Designing an antibody Fv against a salmonid chemokine

The target is a chemokine interleukin-8-like domain-containing protein from Salmoninae.

Target sequence: MKCVIKCYSFCLLFLTAFLMHRRQRCLCLKTRDRVNSSNIVQSTVHQRSAMCDHVEIVVKLKIPSKHICLNPDSKMGRRIQTKWNLKN

Starting Fv, with VH and VL each numbered sequentially: VH: QVQLVESGGGVVQPGRSLRLSCAASGFTFSDYYMHWVRQAPGKGLEWVALIDSDGSLKYYADSVKGRFTISRDNSKNTVYLQVNTLRAEDTALYYCAREIDPSSTYSGTQMDYWGQGTLVTVSS VL: QSVLTQPPSVSAAPGQMVTISCSGSSSNIGSGWVSWYQHLPGTAPKLLIYDDDDRPSGIPDRFSGSKSGTSVTLGITGLQTGDEADYYCGTEGSSDTVFVFGGGTKLTVL

Predicted complex (target, then binder):
């Protein structure tokens, strides 16, 4: 075998990157920058993990009752993260 | 192919009732929120009602609250609008529409597929 | 009168560009996703734009959406006679209203 260690390392890195890309483990497809704060029943901040390589903010709306995603880099998203980090 | 077909419209006197139906096909009906929207003659679109995927949560425009009831039967792929205590201003073409994404996705309130409508005329 | 304000009508020649505005408030357009609907006479309304600026499959890229603060704009380039229709913006309402449409804009292609 002419390329044993380096070839295996590159193949493993390629395979792991390919598998992560194909898993599609993040919850949020698209985000909005704000919602009416009186319409928020609950907020959840999902930190970076092996499942998703960025922060996701999920809010539950009162009317209609459904979940949506906030942009973690928005003014509202940053405020929610600050409150979440103080509580948890 | 997504298809929505409304029925049950007609000519009725004020104070009477009708039940509108919307038969759905071409998608997993039980995964989707459903809307009713109406258009009075010479007027714009007016949102009327929303029902969640299992029928447990129902929302109404202020103009119809207390008089209209939205419901669904997931075994028949059908959404209904019971229109009671009808007034002249309820005269309209009534559309059903599908929420754009399945209830399991994290999306906004928007309508991608619409039916052709069923006409309700309230006339003395 | 609608909470979302659209011009009653706009017109332009075939091949030209037109924009249709929709103005709201921080409690509706500023806090929710906006969608645009085309309503050709005698047909069902059709979704043109969702999530402020995304196109559903089958909508050509000459239709575009944009948002600035509490206002949104539908852009139509390369106007065709078949684009003559009523156009509605719509958005998630305030905390006591699920959804609202604008008053509609009649596009005439001259």
């Amino acid at each position: 075998m002419k390329c044993v260690i380096k070839c295996y390392s590159f193949c493993l890195l390629f395979l792991t990157a390919f598998l992560m890309h194909r898993r599609q483990r993040c919850l949020c497809l698209k985000t909005r920058d704000r919602v009416n704060s009186s319409n928020i029943v609950q907020s959840t901040v999902h930190q970076r993990s092996a499942m998703c390589d960025h922060v996701e903010i999920v809010v539950k709306l009162k009317i209609p009752s459904k979940h949506i995603c906030l942009n973690p880099d928005s003014k509202m998203g940053r405020r929610i993260q600050t409150k979440w980090n103080l509580k948890n | 192919q997504v298809q929505l077909v409304e029925s049950g419209g007609g000519v009725v006197q004020p104070g009477r009732s009708l039940r509108l139906s919307c038969a759905a096909s071409g998608f997993t009906f039980s995964d989707y929120y459903m809307h009713w929207v109406r258009q009075a003659p010479g007027k714009g679109l007016e949102w009327v009602a929303l029902i969640d995927s299992d029928g447990s949560l129902k929302y109404y425009a202020d103009s119809v609250k207390g008089r209209f009831t939205i419901s669904r039967d997931n075994s028949k792929n059908t959404v209904y609008l019971q229109v009671n205590t009808l007034r002249a201003e309820d005269t309209a073409l009534y559309y059903c529409a599908r929420e754009i994404d399945p209830s399991s996705t994290y999306s906004g309130t928007q309508m991608d597929y619409w039916g052709q409508g069923t006409l309700v005329t309230v006339s003395s | 009168q609608s909470v979302l304000t659209q011009p009653p009508s706009v017109s332009a020649a075939p091949g030209q560009m037109v924009t249709i505005s929709c103005s709201g408030s921080s409690s509706n357009i500023g806090s929710g996703w906006v969608s645009w609907y085309q309503h050709l006479p005698g047909t069902a309304p059709k979704l043109l734009i969702y999530d402020d600026d995304d196109r559903p499959s089958g909508i050509p890229d000459r239709f575009s959406g944009s948002k600035s603060g509490t206002s949104v704009t539908l852009g139509i380039t390369g106007l065709q006679t078949g684009d003559e229709a009523d156009y509605y913006c719509g958005t998630e309402g305030s905390s006591d209203t699920v959804f609202v449409f604008g008053g509609g804009t009649k596009l005439t292609v001259l």

All structures and binding outcomes described here come from a model, and none has been measured.

The first step changes VH leucine 57 to lysine and VL aspartate 51 to glutamate. Once these mutations are made, the binder is predicted to grip the target more tightly than the starting design does. VH Leu57 only grazes target Ser65, whereas the longer lysine rests against it. VL Glu51 keeps the aspartate's backbone hydrogen bond and packing with target Lys30, and VH Tyr33 gains contact with target Lys66. Closer packing may explain the gain, but neither mutation can be credited alone. Both are carried forward into the baseline, the best design so far.

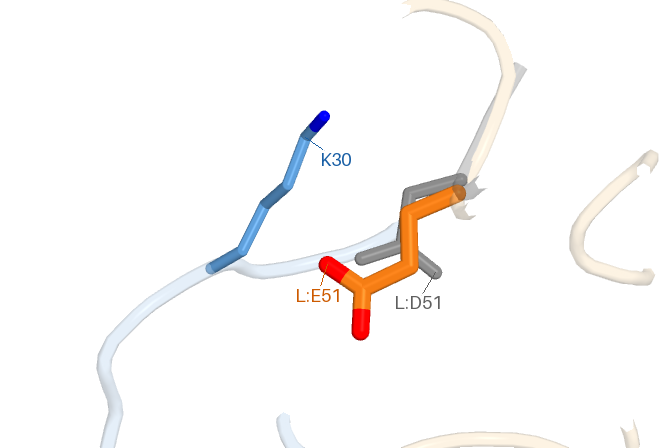
VL aspartate 51 to glutamate beside target Lys30, with the old side chain in gray, the new one in orange and the target in blue. Only one of the repeated predictions is pictured each time, with dashes for its possible hydrogen bonds; a bond that most other predictions lack is treated as absent in the text.

In step two, VL tryptophan 33 to proline together with VL glutamate 92 to alanine is expected to lower affinity sharply. In the baseline, the tryptophan lies across target Lys30, Thr31 and Arg32, and the glutamate forms a salt bridge with that arginine. The variant cannot be placed reliably on the target. Losing either the broad ring or the negative charge could be responsible, and both mutations are dropped.

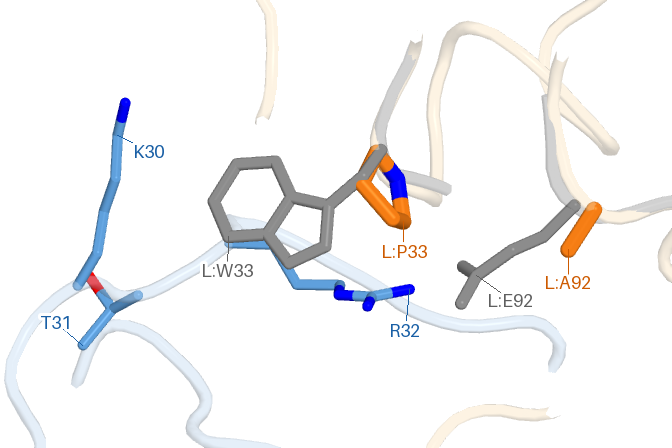
VL tryptophan 33 to proline and glutamate 92 to alanine, overlaid on the baseline pose with target Lys30, Thr31 and Arg32.

With VH threonine 105 to asparagine and VL aspartate 54 to glutamine, the modelled binder grips the target far worse. VH Thr105 only brushes target His67, but VL Asp54 makes a salt bridge to target Lys30 that a neutral glutamine cannot reproduce. The lost charge seems the likelier cause, although the mutations are not separated and the variant's pose is uncertain. The baseline stands.

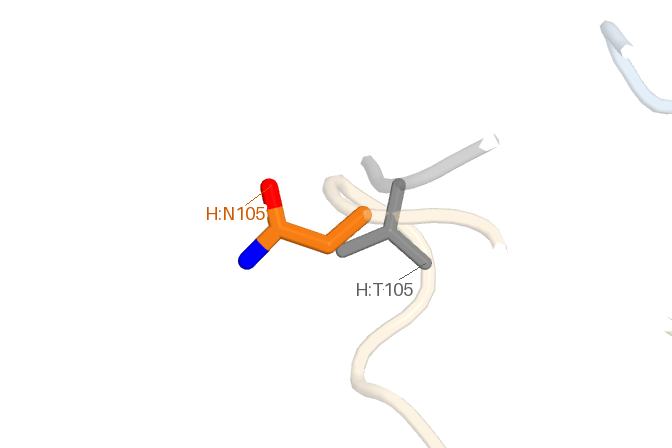
VH threonine 105 to asparagine, overlaid on the baseline pose, with no target residue near enough to draw.

In step four, VH tyrosine 59 to isoleucine plus VL glycine 30 to glutamate is predicted to weaken binding greatly. VH Tyr59 sits against target Ile63 and Pro64 and hydrogen-bonds to the backbone of target Ser65, and isoleucine has neither its ring nor its hydroxyl. VL Gly30 is in marginal contact with target Arg34, so an acid there might look attractive, but no dependable structure shows what it does. Neither mutation is kept.

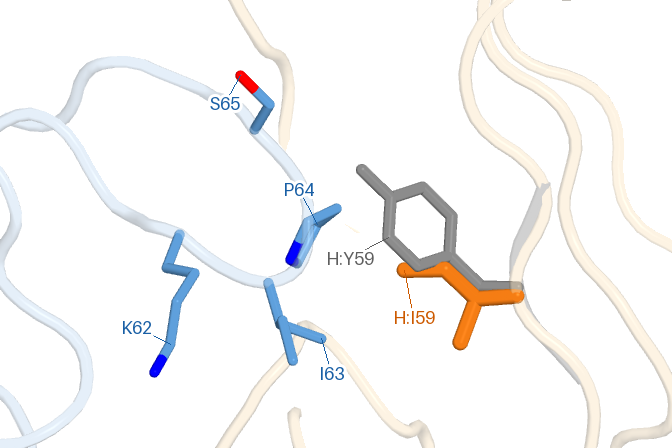
VH tyrosine 59 to isoleucine, superimposed on the baseline pose with target Lys62, Ile63, Pro64 and Ser65.

Were the binder to take on VH tyrosine 106 to isoleucine, the predicted result would be a large loss of binding. This CDR-H3 tyrosine covers target Leu27 and the target's strand residues Val58, His67, Ile68 and Cys69. The new contacts are unresolved, but a smaller, branched side chain probably cannot span that surface, however hydrophobic it is. The tyrosine stays.

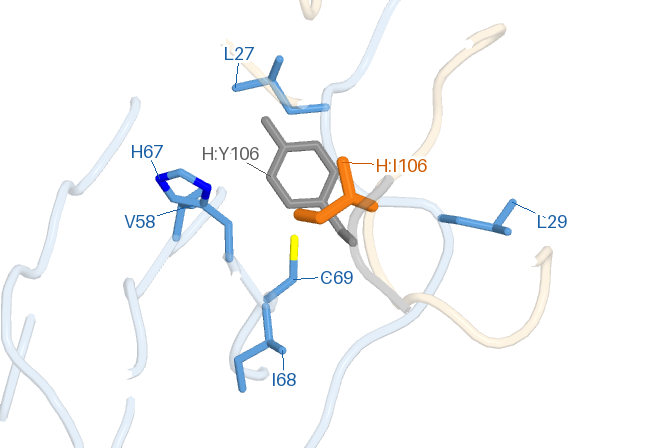
VH tyrosine 106 to isoleucine among target Leu27, Leu29, Val58, His67, Ile68 and Cys69.

Once VH leucine 50 is changed to proline, the binder is expected to hold the target much more loosely than the baseline does. The leucine, at the start of CDR-H2, rests on target Pro64. The model finds no convincing placement for the variant. Proline may both shorten that contact and distort the backbone leading into the loop, and it is rejected.

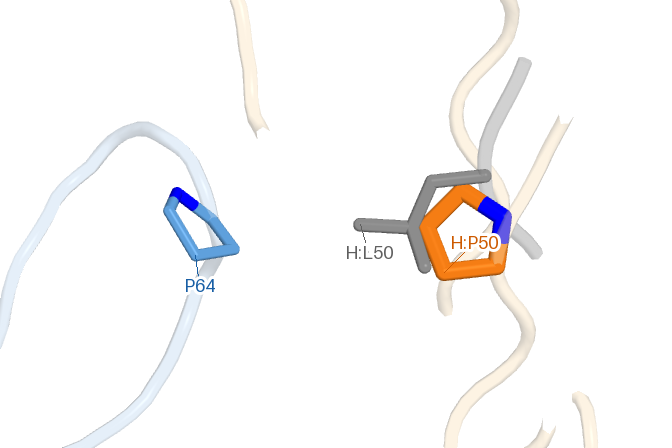
VH leucine 50 to proline next to target Pro64.

In step seven, VH threonine 109 to leucine is expected to reduce affinity substantially. This CDR-H3 threonine makes only glancing contact with target Pro64 and Lys66, and the variant has no trustworthy pose, so the contacts do not explain the result. There may be little room here for a larger, nonpolar side chain. The baseline keeps threonine.

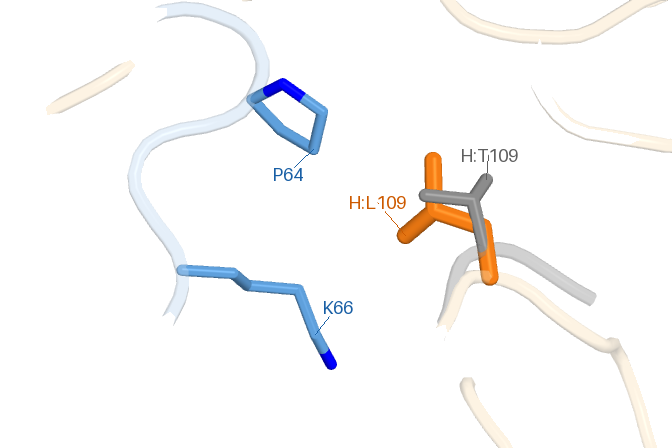
VH threonine 109 to leucine near target Pro64 and Lys66.

With VH tyrosine 33 to histidine and VH glutamate 99 to aspartate, the binder's predicted grip is about the same. The histidine still lies against target Lys66 but lacks the tyrosine's hydrogen bond to the target Ser65 backbone. VH Asp99 preserves the salt bridge to target Lys66, and VH Asp101 now pairs with that lysine too, while VL Ser31 loses its backbone hydrogen bond to target Arg32. Gains and losses may be cancelling. The pair is not adopted.

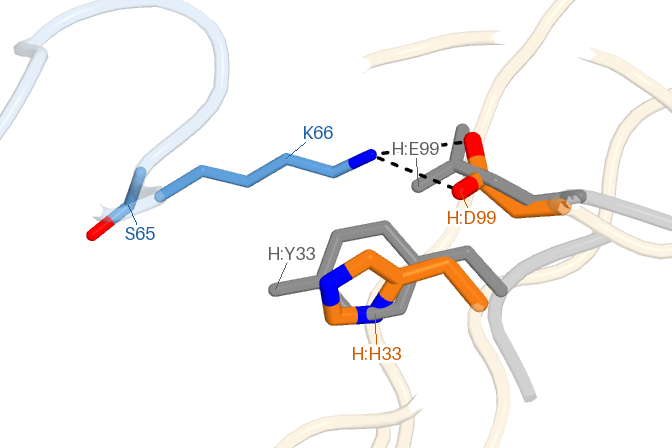
VH tyrosine 33 to histidine and glutamate 99 to aspartate, with target Ser65 and Lys66.

In step nine, VH tyrosine 59 to tryptophan is computed to weaken binding severely. Tryptophan is still aromatic, but it is bulkier and puts its hydrogen-bond donor elsewhere. It plausibly cannot fit against target Ile63 and Pro64 while reaching the target Ser65 backbone, although its pose is too uncertain to confirm this. The baseline is unchanged.

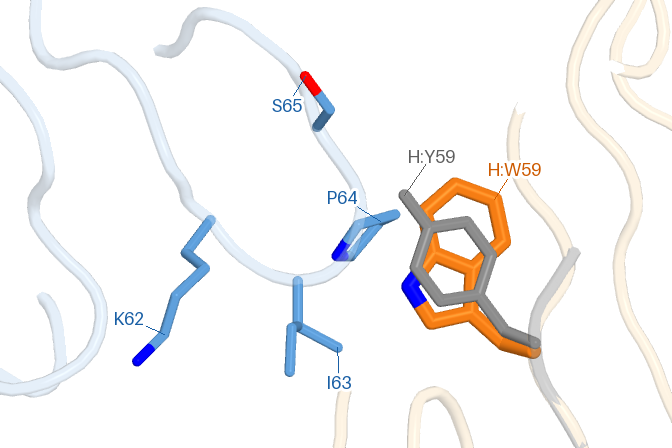
VH tyrosine 59 to tryptophan, overlaid on the baseline pose with target Lys62 through Ser65.

Were VH tyrosine 59 changed to asparagine, the expected result would be a loss of binding, though a smaller one than with tryptophan. Again the new contacts cannot be read with confidence. Asparagine can hydrogen-bond, but it is short and has no ring to lay on target Ile63 and Pro64. The variants at this position suggest that tyrosine's shape and reach matter together, and it is retained.

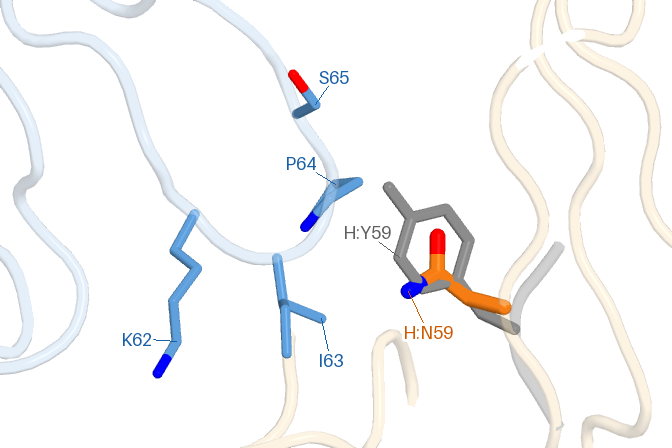
VH tyrosine 59 to asparagine beside target Lys62, Ile63, Pro64 and Ser65.

Once VH tyrosine 33 is mutated to phenylalanine, the binder is predicted to grip more loosely than the baseline. The ring, in CDR-H1, still meets target Lys66, but removing the hydroxyl removes the hydrogen bond to the target Ser65 backbone. A new salt bridge from VL Glu51 to target Lys30 apparently does not compensate. This points to a real contribution from the hydroxyl, and the mutation is dropped.

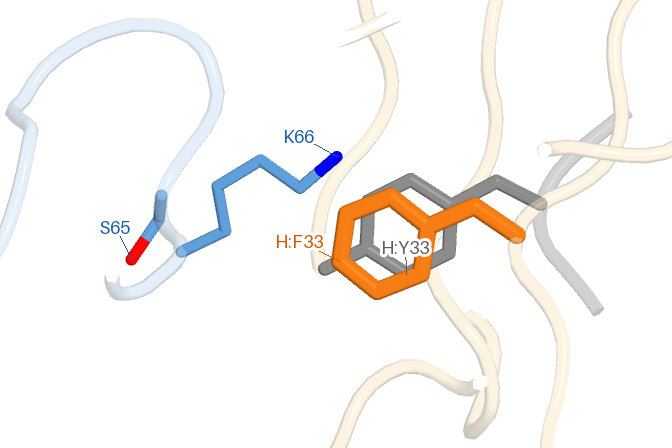
VH tyrosine 33 to phenylalanine with target Ser65 and Lys66.

In step twelve, VL glycine 30 to leucine is expected to lower affinity greatly. The glycine's faint contact with target Arg34 does not account for this, and the variant yields no reliable complex. CDR-L1 may need glycine's small size or backbone freedom, which would also fit the earlier pair that put glutamate here. Glycine stays.

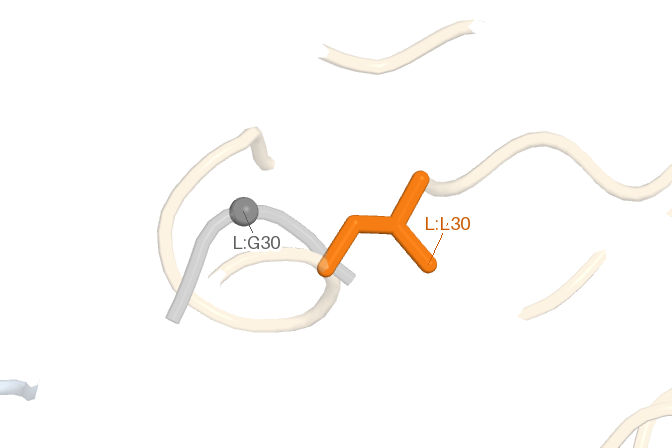
VL glycine 30 to leucine, superimposed on the baseline pose, with no target residue within drawing distance.

With VL glutamate 92 to tryptophan, the modelled binder holds the target far worse. The mutation removes the CDR-L3 salt bridge to target Arg32, and where the large ring settles is unclear. Lost charge would fit both this result and the earlier pair containing alanine, though crowding may add to it. The mutation is discarded.

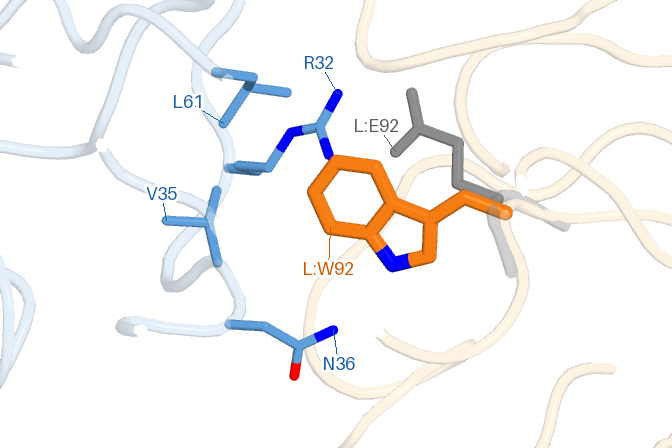
VL glutamate 92 to tryptophan, overlaid on the baseline pose with target Arg32, Val35, Asn36 and Leu61.

In step fourteen, VL aspartate 96 to glutamate is predicted to leave binding essentially unchanged. The aspartate only skims target Ile63, and the glutamate has no lasting contact. Neighbouring VL Ser95 gains a hydrogen bond to target Ser38 and contact with target Asn39, while VL Ser31 loses its backbone hydrogen bond to target Arg32. The mutated side chain appears peripheral, and the baseline stands.

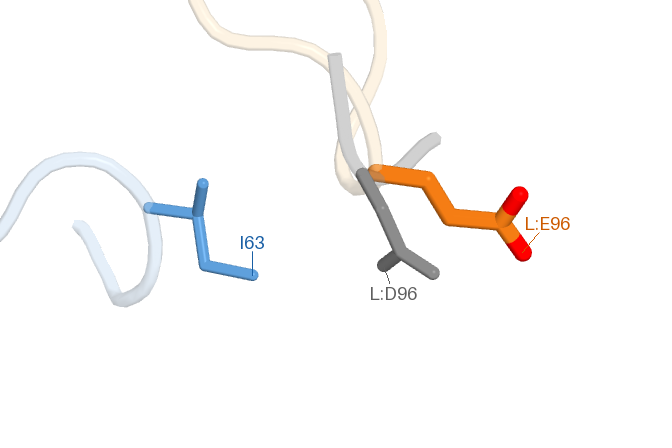
VL aspartate 96 to glutamate near target Ile63.

Were the binder to take on VH glutamate 99 to aspartate alone, the computed result would be a large improvement in binding. Either acid forms a salt bridge with target Lys66, so the contacts do not explain the size of the gain. The shorter side chain may hold the lysine with less strain or less loss of flexibility. The result also suggests that VH His33 masked this benefit in step eight. VH Asp99 joins the baseline.

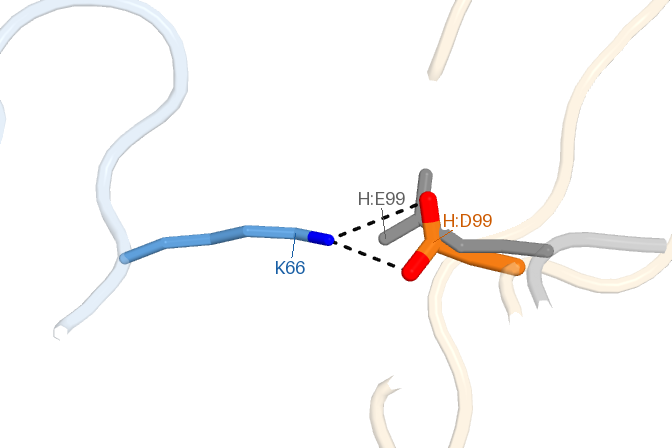
VH glutamate 99 to aspartate facing target Lys66.

Once VL glutamate 92 is changed to aspartate, the binder is predicted to grip more tightly than this updated baseline. The salt bridge to target Arg32 survives, and VL Ser95 now rests against target Asn36. Unlike alanine or tryptophan, aspartate keeps the charge, and its shorter reach may let CDR-L3 settle closer. The mutation is carried forward.

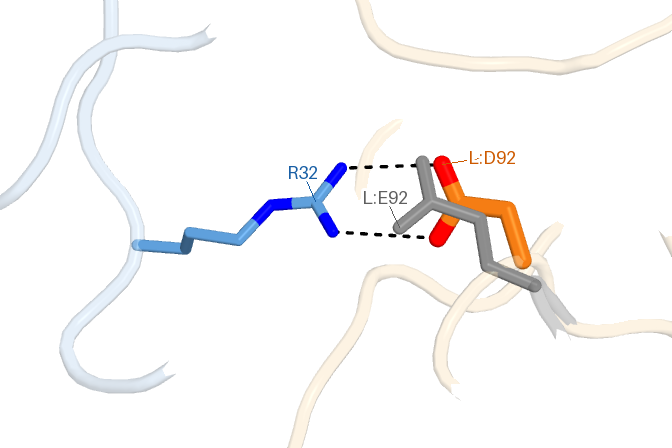
VL glutamate 92 to aspartate facing target Arg32.

In step seventeen, VL serine 26 to arginine is expected to leave affinity about where it is. The serine lies at the fringe of target Arg34 and Asn36. The new arginine packs against target Arg34 but also brings like charges together, and the effects may offset each other. The baseline keeps serine.

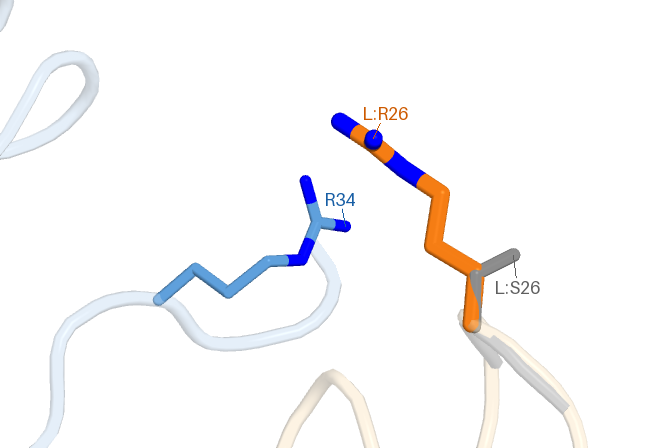
VL serine 26 to arginine alongside target Arg34.

The best design overall is the one from step sixteen, carrying VH leucine 57 to lysine, VH glutamate 99 to aspartate, VL aspartate 51 to glutamate and VL glutamate 92 to aspartate. It is predicted to bind far better than the starting Fv, and its interface is modelled with confidence.

Final Fv: VH: QVQLVESGGGVVQPGRSLRLSCAASGFTFSDYYMHWVRQAPGKGLEWVALIDSDGSKKYYADSVKGRFTISRDNSKNTVYLQVNTLRAEDTALYYCARDIDPSSTYSGTQMDYWGQGTLVTVSS VL: QSVLTQPPSVSAAPGQMVTISCSGSSSNIGSGWVSWYQHLPGTAPKLLIYEDDDRPSGIPDRFSGSKSGTSVTLGITGLQTGDEADYYCGTDGSSDTVFVFGGGTKLTVL

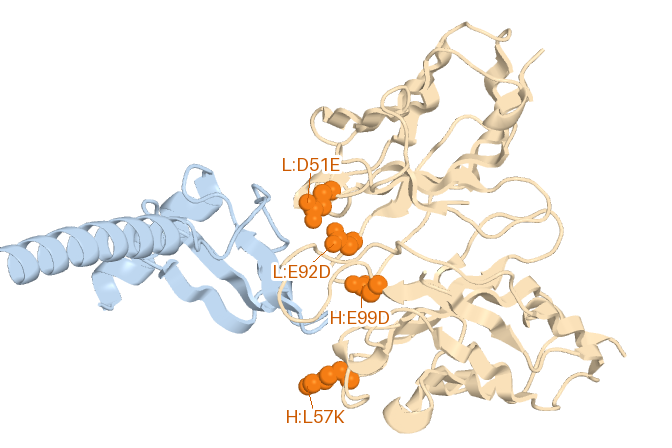
The whole final complex, with the target in pale blue, the binder in pale orange and the side chains that differ from the start as orange spheres.

Against this target, the predictions favor acids facing its basic residues: VH Asp99 for target Lys66, VL Asp92 for target Arg32, and VL Asp53 and Asp54 for target Lys30. Length matters as well as charge, since aspartate outperforms glutamate at VH 99 and VL 92. That preference is local, as VL Glu51 is favored in combination with VH Lys57, and VL 96 accepts either acid.

The predictions also favor tyrosine at VH 33 and VH 59, where it combines packing with a hydrogen bond to the target Ser65 backbone, and at VH 106, where it covers the target's strand surface. VH Leu50 supplies nonpolar contact with target Pro64, and VL Trp33 a broad ring over target Lys30 to Arg32, although VL Trp33 and VL Asp54 are tested only alongside other mutations. The changes to avoid, on these predictions, are replacing the tyrosines, neutralizing the salt-bridging acids, putting proline at packing positions, and adding bulk at VL Gly30 or VH Thr109, where slight contact with the target does not mean there is freedom to mutate.